# Side-chain substitutions in a nanobody against a bacterial BLUF domain

The target was a bacterial BLUF domain-containing protein, possibly a single domain of a longer chain. BLUF domains are known as flavin-based sensors of blue light.

Target sequence: MHHIIYLSLAVKPFTSEQLEKLLAVARRRNTELAITGILFYGNERFLQVLEGEEEAVRAVYASIKRDPRHQNIITYANKPITQRAFTLP

The binder was a nanobody (VHH) of 123 residues, numbered sequentially along the chain.

Starting sequence: QVQLVESGGGLVQAGGSLRLSCAASGATSGIAARTWFRQAPGKEREFVAAVILAIGFTTYLPSVKGRFTISRDNAKNTVYLQMSSLKPEDTAVYYCGGLRGYDYYEGGKPDYWGQGTQVTVSS

Backbone model:
């Protein structure tokens, strides 16, 4: 079990519709990969926790880092954990 | 059912301090984050602060960072917003919110809201 926590800056502000689309895609992907966590967006910044199997979490984070819709990505944690803290993808 | 109840609002002079409380009751075990929002007259509700309960991570609206602090008392199911160096533009109704699992938020809605508490900062 592994988690990654990051903060980033949106390149442009997201509308509510754009956020709903982002959430739908993220929830589907995370469900398929057995990833749980939280994605927070506020003040043009994303904060996300990803929990799951190391390979899945690392692969998702690599894709997130390549996403051109945000920048200035700061990794706060990227390490093994003993158990999940979140129940929803 | 989850109930969130804010308290601690009031009238304060510019430069002053105020501490808001938000007590949670009911089926709170599914709440992943606790938040504060505010709504000034004629404006949309805006994010102020959040804490992610499992890891203690906090984040703030840039204009309040360094002046406001979100904290929690898990034994009491209560979060606080300590406000310092208050300015007239901080005048608003302050709402606490609760988020289950994943969701985000700026302009979006927490899953649970309190009733709000008025904060008025006089010049």
């Amino acid at each position: 079990m592994h988690h990654i926590i990051y903060l980033s800056l949106a390149v442009k502000p997201f509308t509510s519709e754009q956020l709903e689309k982002l959430l739908a895609v993220a929830r589907r992907r995370n469900t398929e990969l057995a990833i749980t966590g939280i994605l927070f967006y506020g003040n043009e910044r994303f904060l996300q926790v990803l929990e799951g199997e190391e390979e899945a979490v690392r692969a998702v984070y690599a894709s997130i880092k390549r996403d051109p819709r945000h920048q200035n990505i700061i990794t706060y944690a990227n390490k093994p954990i003993t158990q999940r803290a979140f129940t929803l993808p | 059912q989850v109930q969130l109840v804010e308290s601690g609002g009031g009238l304060v002079q510019a430069g002053g301090s105020l501490r808001l409380s938000c007590a949670a009751s009911g089926a709170t075990s599914g709440i992943a984050a606790r938040t504060w929002f505010r709504q000034a007259p004629g404006k949309e509700r805006e994010f102020v602060a959040a804490v992610i309960l499992a890891i203690g991570f906090t984040t703030y609206l840039p204009s309040v960072k360094g002046r406001f602090t979100i904290s929690r008392d898990n034994a009491k199911n209560t979060v606080y917003l300590q406000m310092s160096s208050l300015k007239p533009e901080d005048t608003a109704v302050y709402y606490c919110g609760g988020l289950r699992g994943y969701d985000y938020y700026e302009g979006g809605k927490p899953d649970y809201w309190g009733q709000g508490t008025q904060v008025t900062v006089s010049s």

The site on the target comprised a strand running from Ile38 to Gly42, neighbouring strand residues such as Leu47, a helical face including Leu23 and Arg27, and a loop from Ala85 to Pro89. At the start, the binder's CDR1 and CDR2 lay around target Phe86 and Leu47, while CDR3 followed the strand and reached Arg27.

All structures and outcomes here are predictions from a structural model, and none was verified by measurement. Each mutant was made from, and compared with, the best design so far, called the parent sequence.

## 1. A50T

The A50T mutant seemed, in the model, to bind about as strongly as the parent sequence. Ala50 in CDR2 had only grazed target Phe40. Threonine made no lasting contact and the pose shifted, so its extra bulk and hydroxyl apparently offered nothing useful. Alanine stayed.

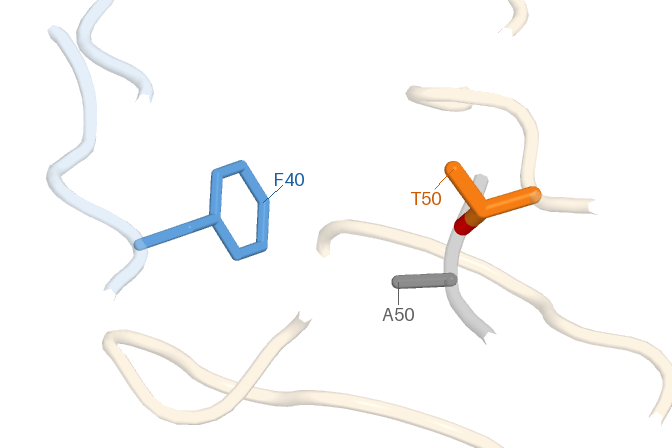
A50T beside target Phe40, with the old side chain gray, the new one orange and the target's residues blue. In every panel, a dashed line is a polar contact in that particular model; the text counts only contacts that most of the models share.

## 2. G101I

The predicted interaction of the G101I mutant lost strength against the parent sequence. Gly101 in CDR3 had lightly brushed target Gly37, Ile38 and Leu88, and with isoleucine the model could not place the binder reliably. A branched side chain may have lacked room or restricted the loop's backbone. Glycine was kept.

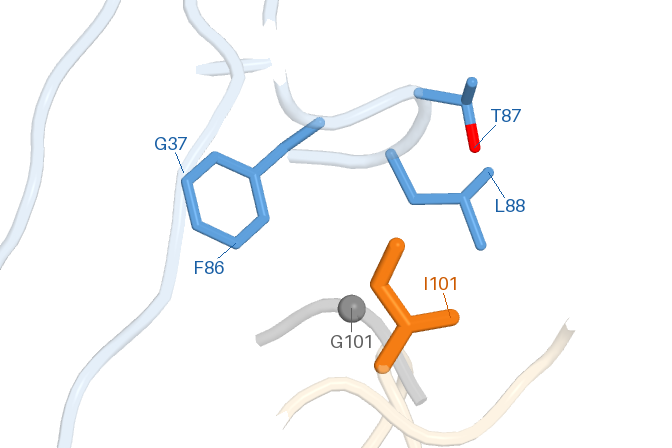
G101I with target Gly37, Phe86, Thr87 and Leu88.

## 3. I52W

Against the parent sequence, I52W was predicted to make a poorer binder. Ile52 in CDR2 had rested against target Leu47 and Phe86, whereas the mutant had no dependable pose. Tryptophan is also hydrophobic, but its rigid double ring was probably too large for this space. It was discarded.

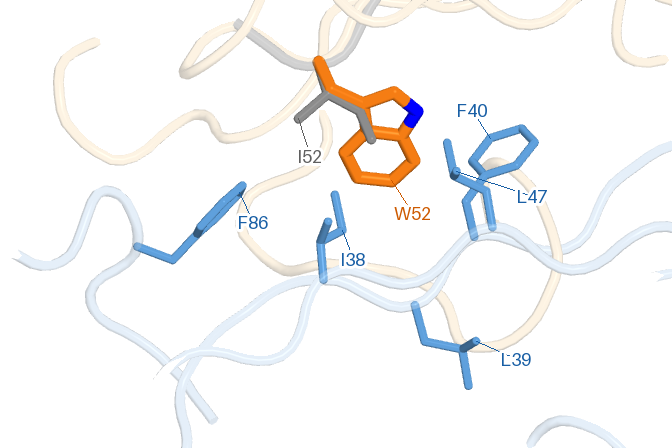
I52W, laid onto the earlier design's pose, with target Ile38, Phe40, Leu47 and Phe86.

## 4. D103Y

The computed consequence of D103Y was roughly preserved binding. Asp103 in CDR3 had formed a salt bridge with target Arg27, which neutral tyrosine cannot make. This hinted that the charge pair was dispensable, although the mutant's pose was too uncertain to interpret. The parent sequence stood.

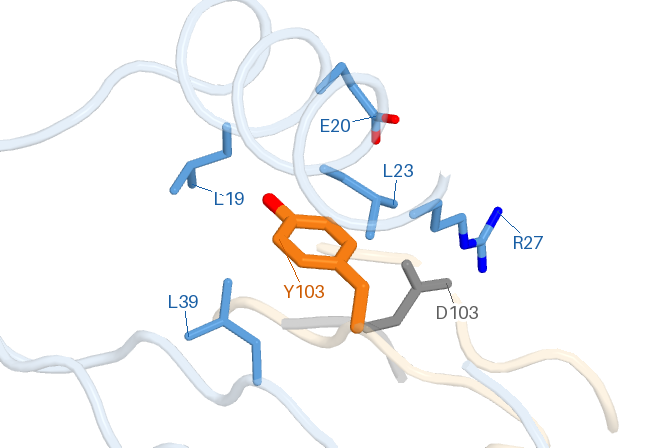
D103Y with target Leu23, Arg27 and Leu39.

## 5. T59R/Y105M

With T59R/Y105M, predicted binding held steady. In CDR2, Thr59 had lacked a stable contact, while arginine hydrogen-bonded to the backbone of target Gly42. In CDR3, Tyr105 had only skimmed target Tyr41, while methionine lay against Phe40 and made a backbone hydrogen bond with Tyr41.

Binder Tyr102 and Tyr104 also gained packing on target Arg27 and Leu19 respectively, but the Asp103 salt bridge disappeared. Gains and losses may have cancelled, and the pair was not adopted.

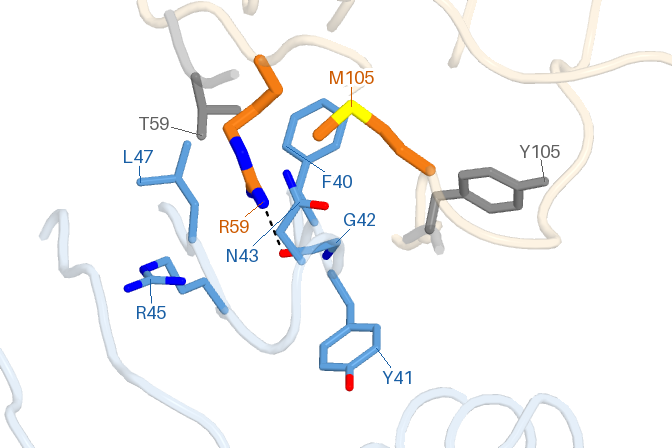
T59R/Y105M with target Phe40, Tyr41, Gly42 and Asn43.

## 6. G107R

The G107R mutant appeared to match the parent sequence in modelled binding. Gly107 in CDR3 had been in marginal contact with target Ser16. The pose moved, and arginine found no steady partner, presumably leaving its charge in solvent. The substitution was dropped.

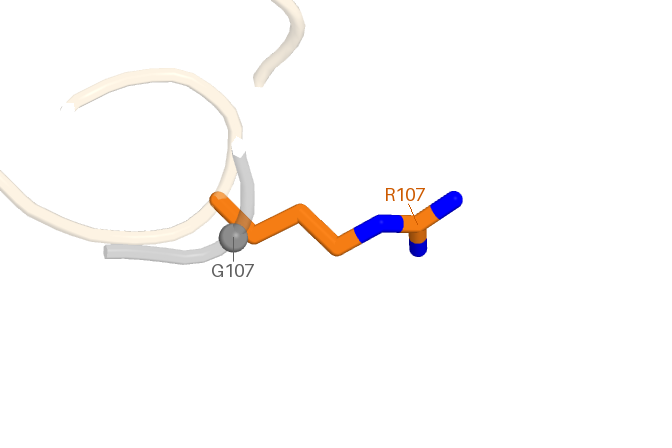
G107R, with no target residue close enough to be drawn.

## 7. F57W/D103T

The predicted interaction of the F57W/D103T mutant gained strength over the parent sequence. In CDR2, Phe57 had contacted target Leu47 and Tyr76, and tryptophan retained only Leu47. Thr103 exchanged the salt bridge for a backbone hydrogen bond with target Leu39. Next door, binder Tyr102 gained a hydrogen bond to target Asn30 and packing on Gly37 and Pro89.

Threonine favors extended backbones and may have helped CDR3 pair with the target strand, but this mutant alone could not apportion the credit. It became the parent sequence.

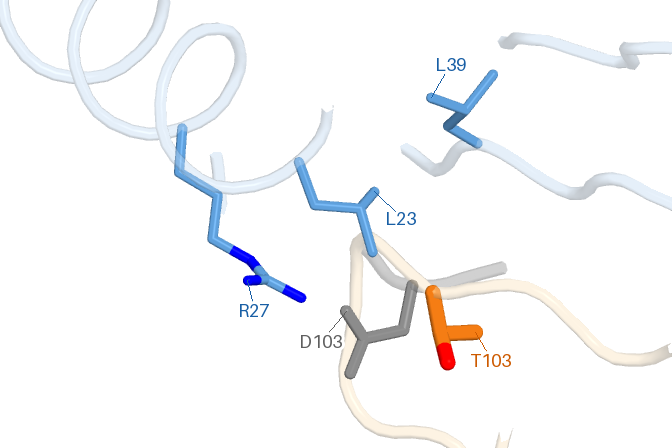
D103T with target Leu23, Arg27 and Leu39.

## 8. Y105M

Y105M, now tested alone, was predicted to leave a poorer binder than the new parent sequence. Here binder Tyr105 lay across target Phe40, Tyr41 and Gly42. Methionine kept the backbone bond to Tyr41 but lost that packing, and binder Tyr102 left target Gly37.

The earlier, neutral result with Met105 had involved Arg59 and a parent whose tyrosine made little contact. Once seated, the ring probably had more to lose. Tyrosine remained.

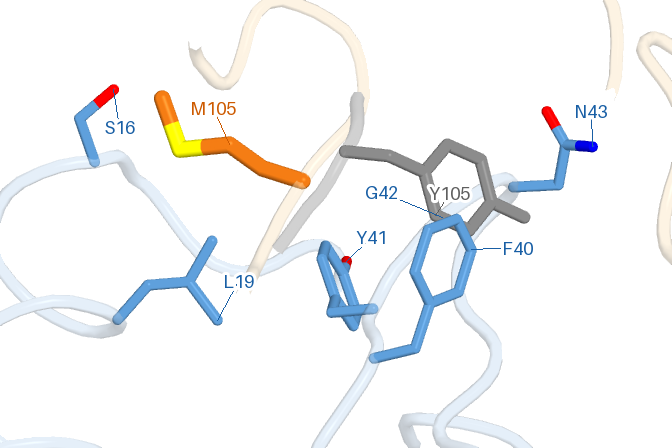
Y105M with target Phe40, Tyr41 and Gly42.

## 9. R100V

The expected consequence of R100V was essentially unchanged binding. Arg100 in CDR3 had leaned on target Leu88, which the shorter valine scarcely reached. Neither that contact nor the positive charge seemed to matter much. Arginine was retained.

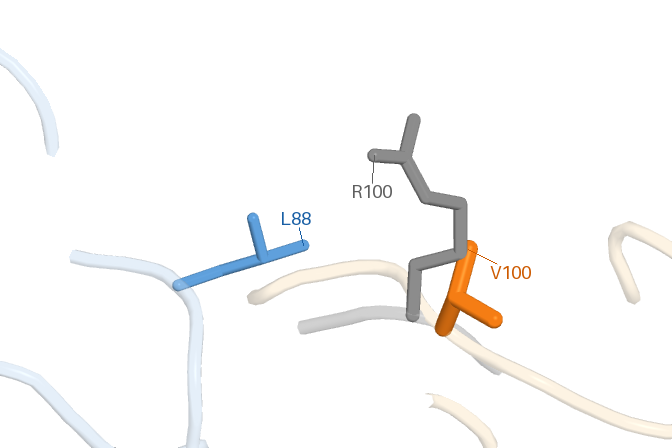
R100V beside target Leu88.

## 10. Y102L/Y105N

With Y102L/Y105N, predicted binding deteriorated. Binder Tyr102 had nestled among target Leu23, Arg27, Ile38, Leu39 and Pro89, hydrogen-bonding to Asn30 and Gln48. Leucine kept much of the packing and added Ala26, but lost Pro89 and those bonds. Asn105 touched target Leu19 and Tyr41, giving up Phe40, Gly42 and the backbone bond.

Losing the ring at 105 again was a plausible cause, though the two substitutions could not be separated. Neither was kept.

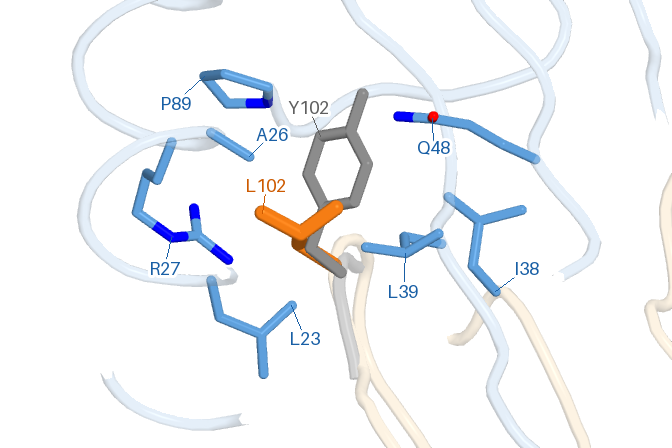
Y102L with target Leu23, Ala26, Arg27, Leu39 and Gln48.

## 11. A33S/I52F

The A33S/I52F mutant seemed to bind far less strongly than the parent sequence in the model. Ala33 in CDR1 had sat against target Phe40, and binder Ile52 against Ile38, Phe40 and Phe86. No trustworthy pose emerged. Phenylalanine may have crowded this hydrophobic patch, as suspected for tryptophan, and serine's hydroxyl may also have suited it poorly. The pair was rejected.

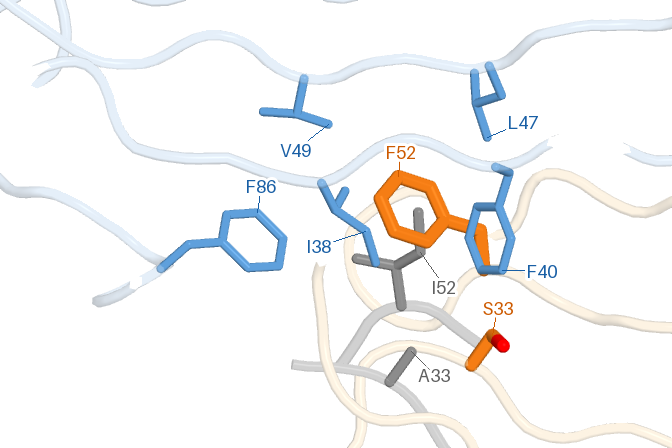
A33S/I52F with target Ile38, Phe40, Leu47 and Phe86.

## 12. Y105W/E106N

The computed interaction of the Y105W/E106N mutant weakened relative to the parent sequence. Binder Tyr105 and Glu106 had both made backbone bonds with target Tyr41, and Glu106 also bonded to the backbone of Asn43. The mutant could not be positioned with confidence. A larger ring or a shorter polar side chain could each have disturbed this part of CDR3. Both original residues stayed.

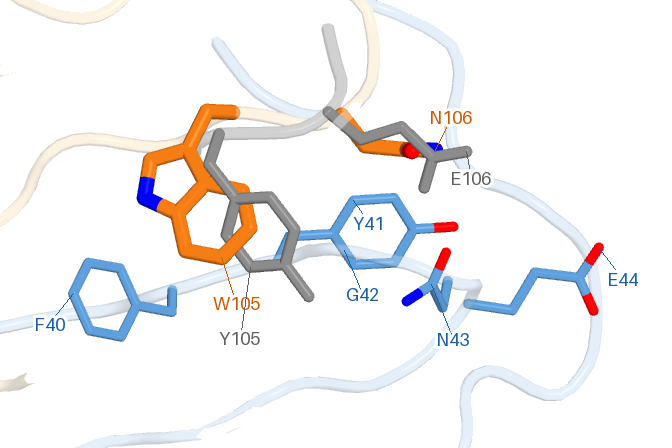
Y105W/E106N with target Phe40, Tyr41, Gly42 and Asn43.

## 13. T103D

Against the parent sequence, the reversion T103D was predicted to give a poorer binder. Binder Thr103 had made a backbone bond with target Leu39. Aspartate lost it and only brushed Leu23, Arg27, Leu39 and Phe40, without restoring the salt bridge. This isolated a benefit of threonine alongside Trp57, probably through strand pairing, and threonine was kept.

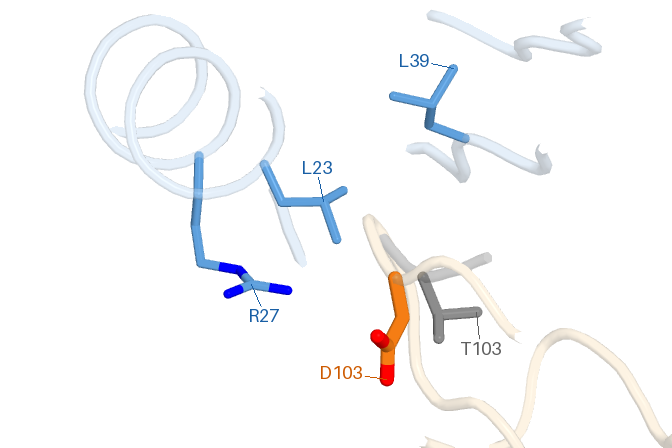
T103D with target Leu23, Arg27 and Leu39.

## 14. A54Y

The modelled consequence of A54Y was weakened binding. Ala54 in CDR2 had contacted target Phe86. Tyrosine also reached Ile5, Val49 and Ala85 and hydrogen-bonded to His3, but binder Ile52 lost target Phe86 and framework Pro62 lost Asn43. The ring may have won its contacts by displacing better-fitting neighbours. Alanine remained.

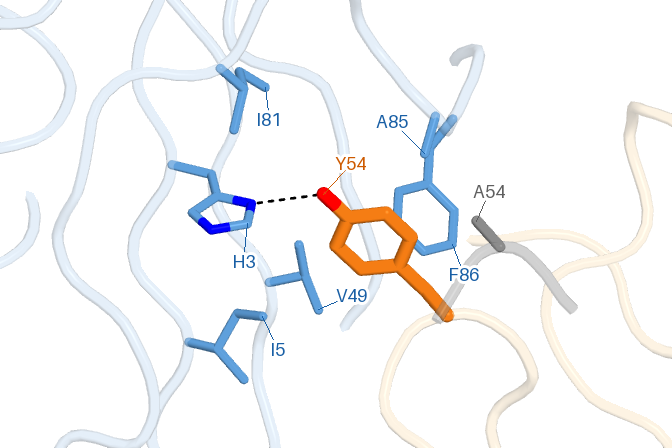
A54Y with target His3, Ile5, Val49, Ala85 and Phe86.

## 15. Y102M

With Y102M, predicted binding improved over the parent sequence. Binder Met102 gave up tyrosine's hydrogen bonds to target Asn30 and Gln48, but packed against Ala26, Arg27, Ile38, Leu39 and Pro89, and its backbone bonded to Arg27.

A flexible, unbranched chain may have fitted better between helix and strand. The result also suggested that losing those hydrogen bonds did not by itself explain Y102L/Y105N. This mutant became the parent sequence.

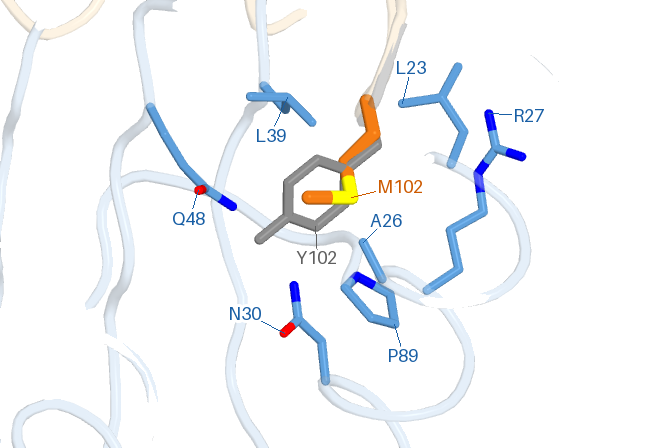
Y102M with target Ala26, Arg27, Asn30, Leu39 and Pro89.

## 16. I52F/T59S

The I52F/T59S mutant appeared to bind much more weakly than the parent sequence in the prediction. Binder Ile52 had fitted among target Ile38, Phe40, Leu47 and Phe86, while Thr59 had hardly reached Asn43. The pose became unreliable. Phe52 was never tested alone, but every mutant with a ring there had fared worse, making it the likelier cause. Neither substitution was retained.

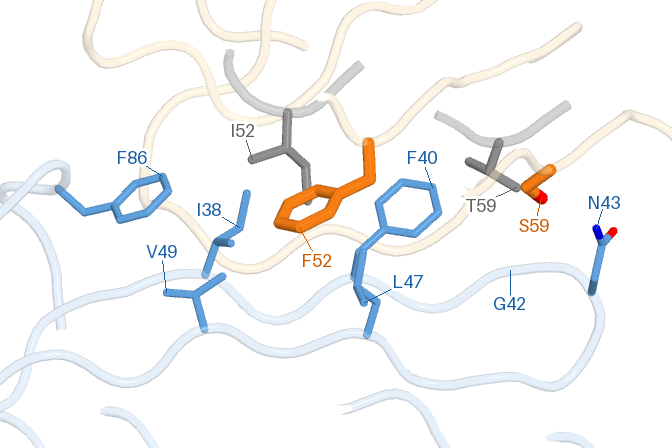
I52F/T59S with target Ile38, Phe40, Asn43, Leu47 and Phe86.

## 17. L99I

The predicted interaction of the L99I mutant gained strength over the parent sequence. Both isomers at this CDR3 position pressed against target Phe40, and binder Met102 lost its contact with target Pro89. The contacts did not explain the gain, though branching nearer the backbone may have steadied the loop. Ile99 was carried forward.

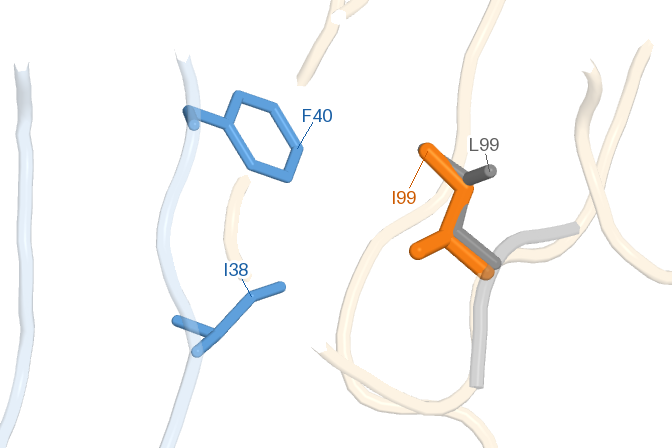
L99I with target Ile38 and Phe40.

## 18. Y104S/G107N

Against the parent sequence, Y104S/G107N was predicted to make a far better binder. Tyr104 in CDR3 had packed against target Leu19, Glu20, Leu23 and Tyr41 and hydrogen-bonded to Glu20, whereas serine merely grazed Leu19 and Tyr41. Neither residue at binder position 107 held a steady contact. Binder Ala50 also lost target Phe40, and Tyr60 and Pro62 lost Asn43.

These losses could not account for the improvement. Removing a bulky ring might have let CDR3 settle, but neither substitution was isolated. Both were adopted.

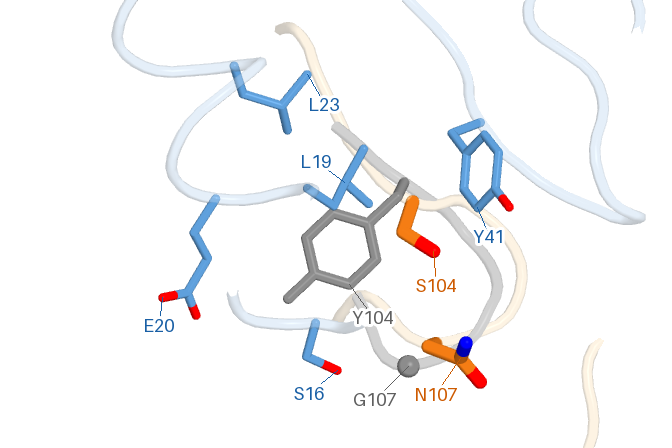
Y104S/G107N with target Ser16, Leu19, Glu20, Leu23 and Tyr41.

## The final design and the target's preferences

The best design overall was F57W/L99I/Y102M/D103T/Y104S/G107N. It had a confidently modelled interface and was predicted to bind far better than the starting nanobody.

Final sequence: QVQLVESGGGLVQAGGSLRLSCAASGATSGIAARTWFRQAPGKEREFVAAVILAIGWTTYLPSVKGRFTISRDNAKNTVYLQMSSLKPEDTAVYYCGGIRGMTSYENGKPDYWGQGTQVTVSS

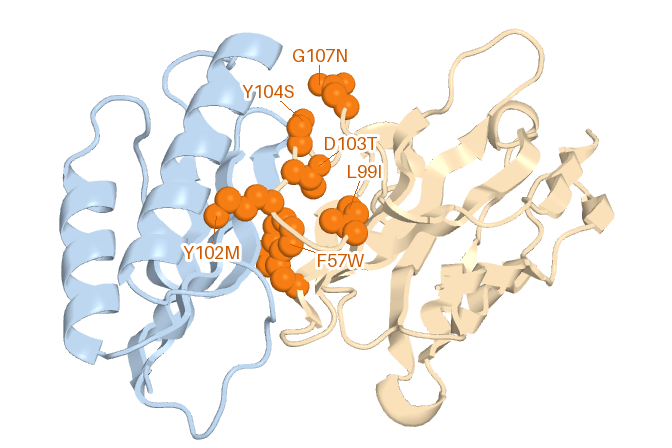
The whole final complex, with the target pale blue, the binder pale orange and the side chains that differ from the start as orange spheres.

The predictions favored a hydrophobic cover over target Phe40, Leu47 and Phe86, supplied by binder Ala32, Ala33, Ile52, Ala54, Trp57 and Ile99. Compact side chains appeared to suit it, notably isoleucine at 52 and 99 and alanine at 54. Trp57 belonged to this cover, but its own benefit was untested.

They also favored CDR3 pairing with the target strand from Leu39 to Tyr41. Threonine at 103 was preferred to a charged aspartate, with tyrosine at 105 lying over the strand and Glu106 reaching the backbone of target Asn43. Flexible, nonpolar methionine at 102 suited the space between strand and helix. Ser104 and Asn107 were favored as a pair, while the substitutions tried at 50 and 100 made little difference.

The changes to avoid, on these predictions, were aromatic rings at binder positions 52 and 54, a bulky residue in place of Gly101, and replacement of Tyr105 once it was seated on the strand.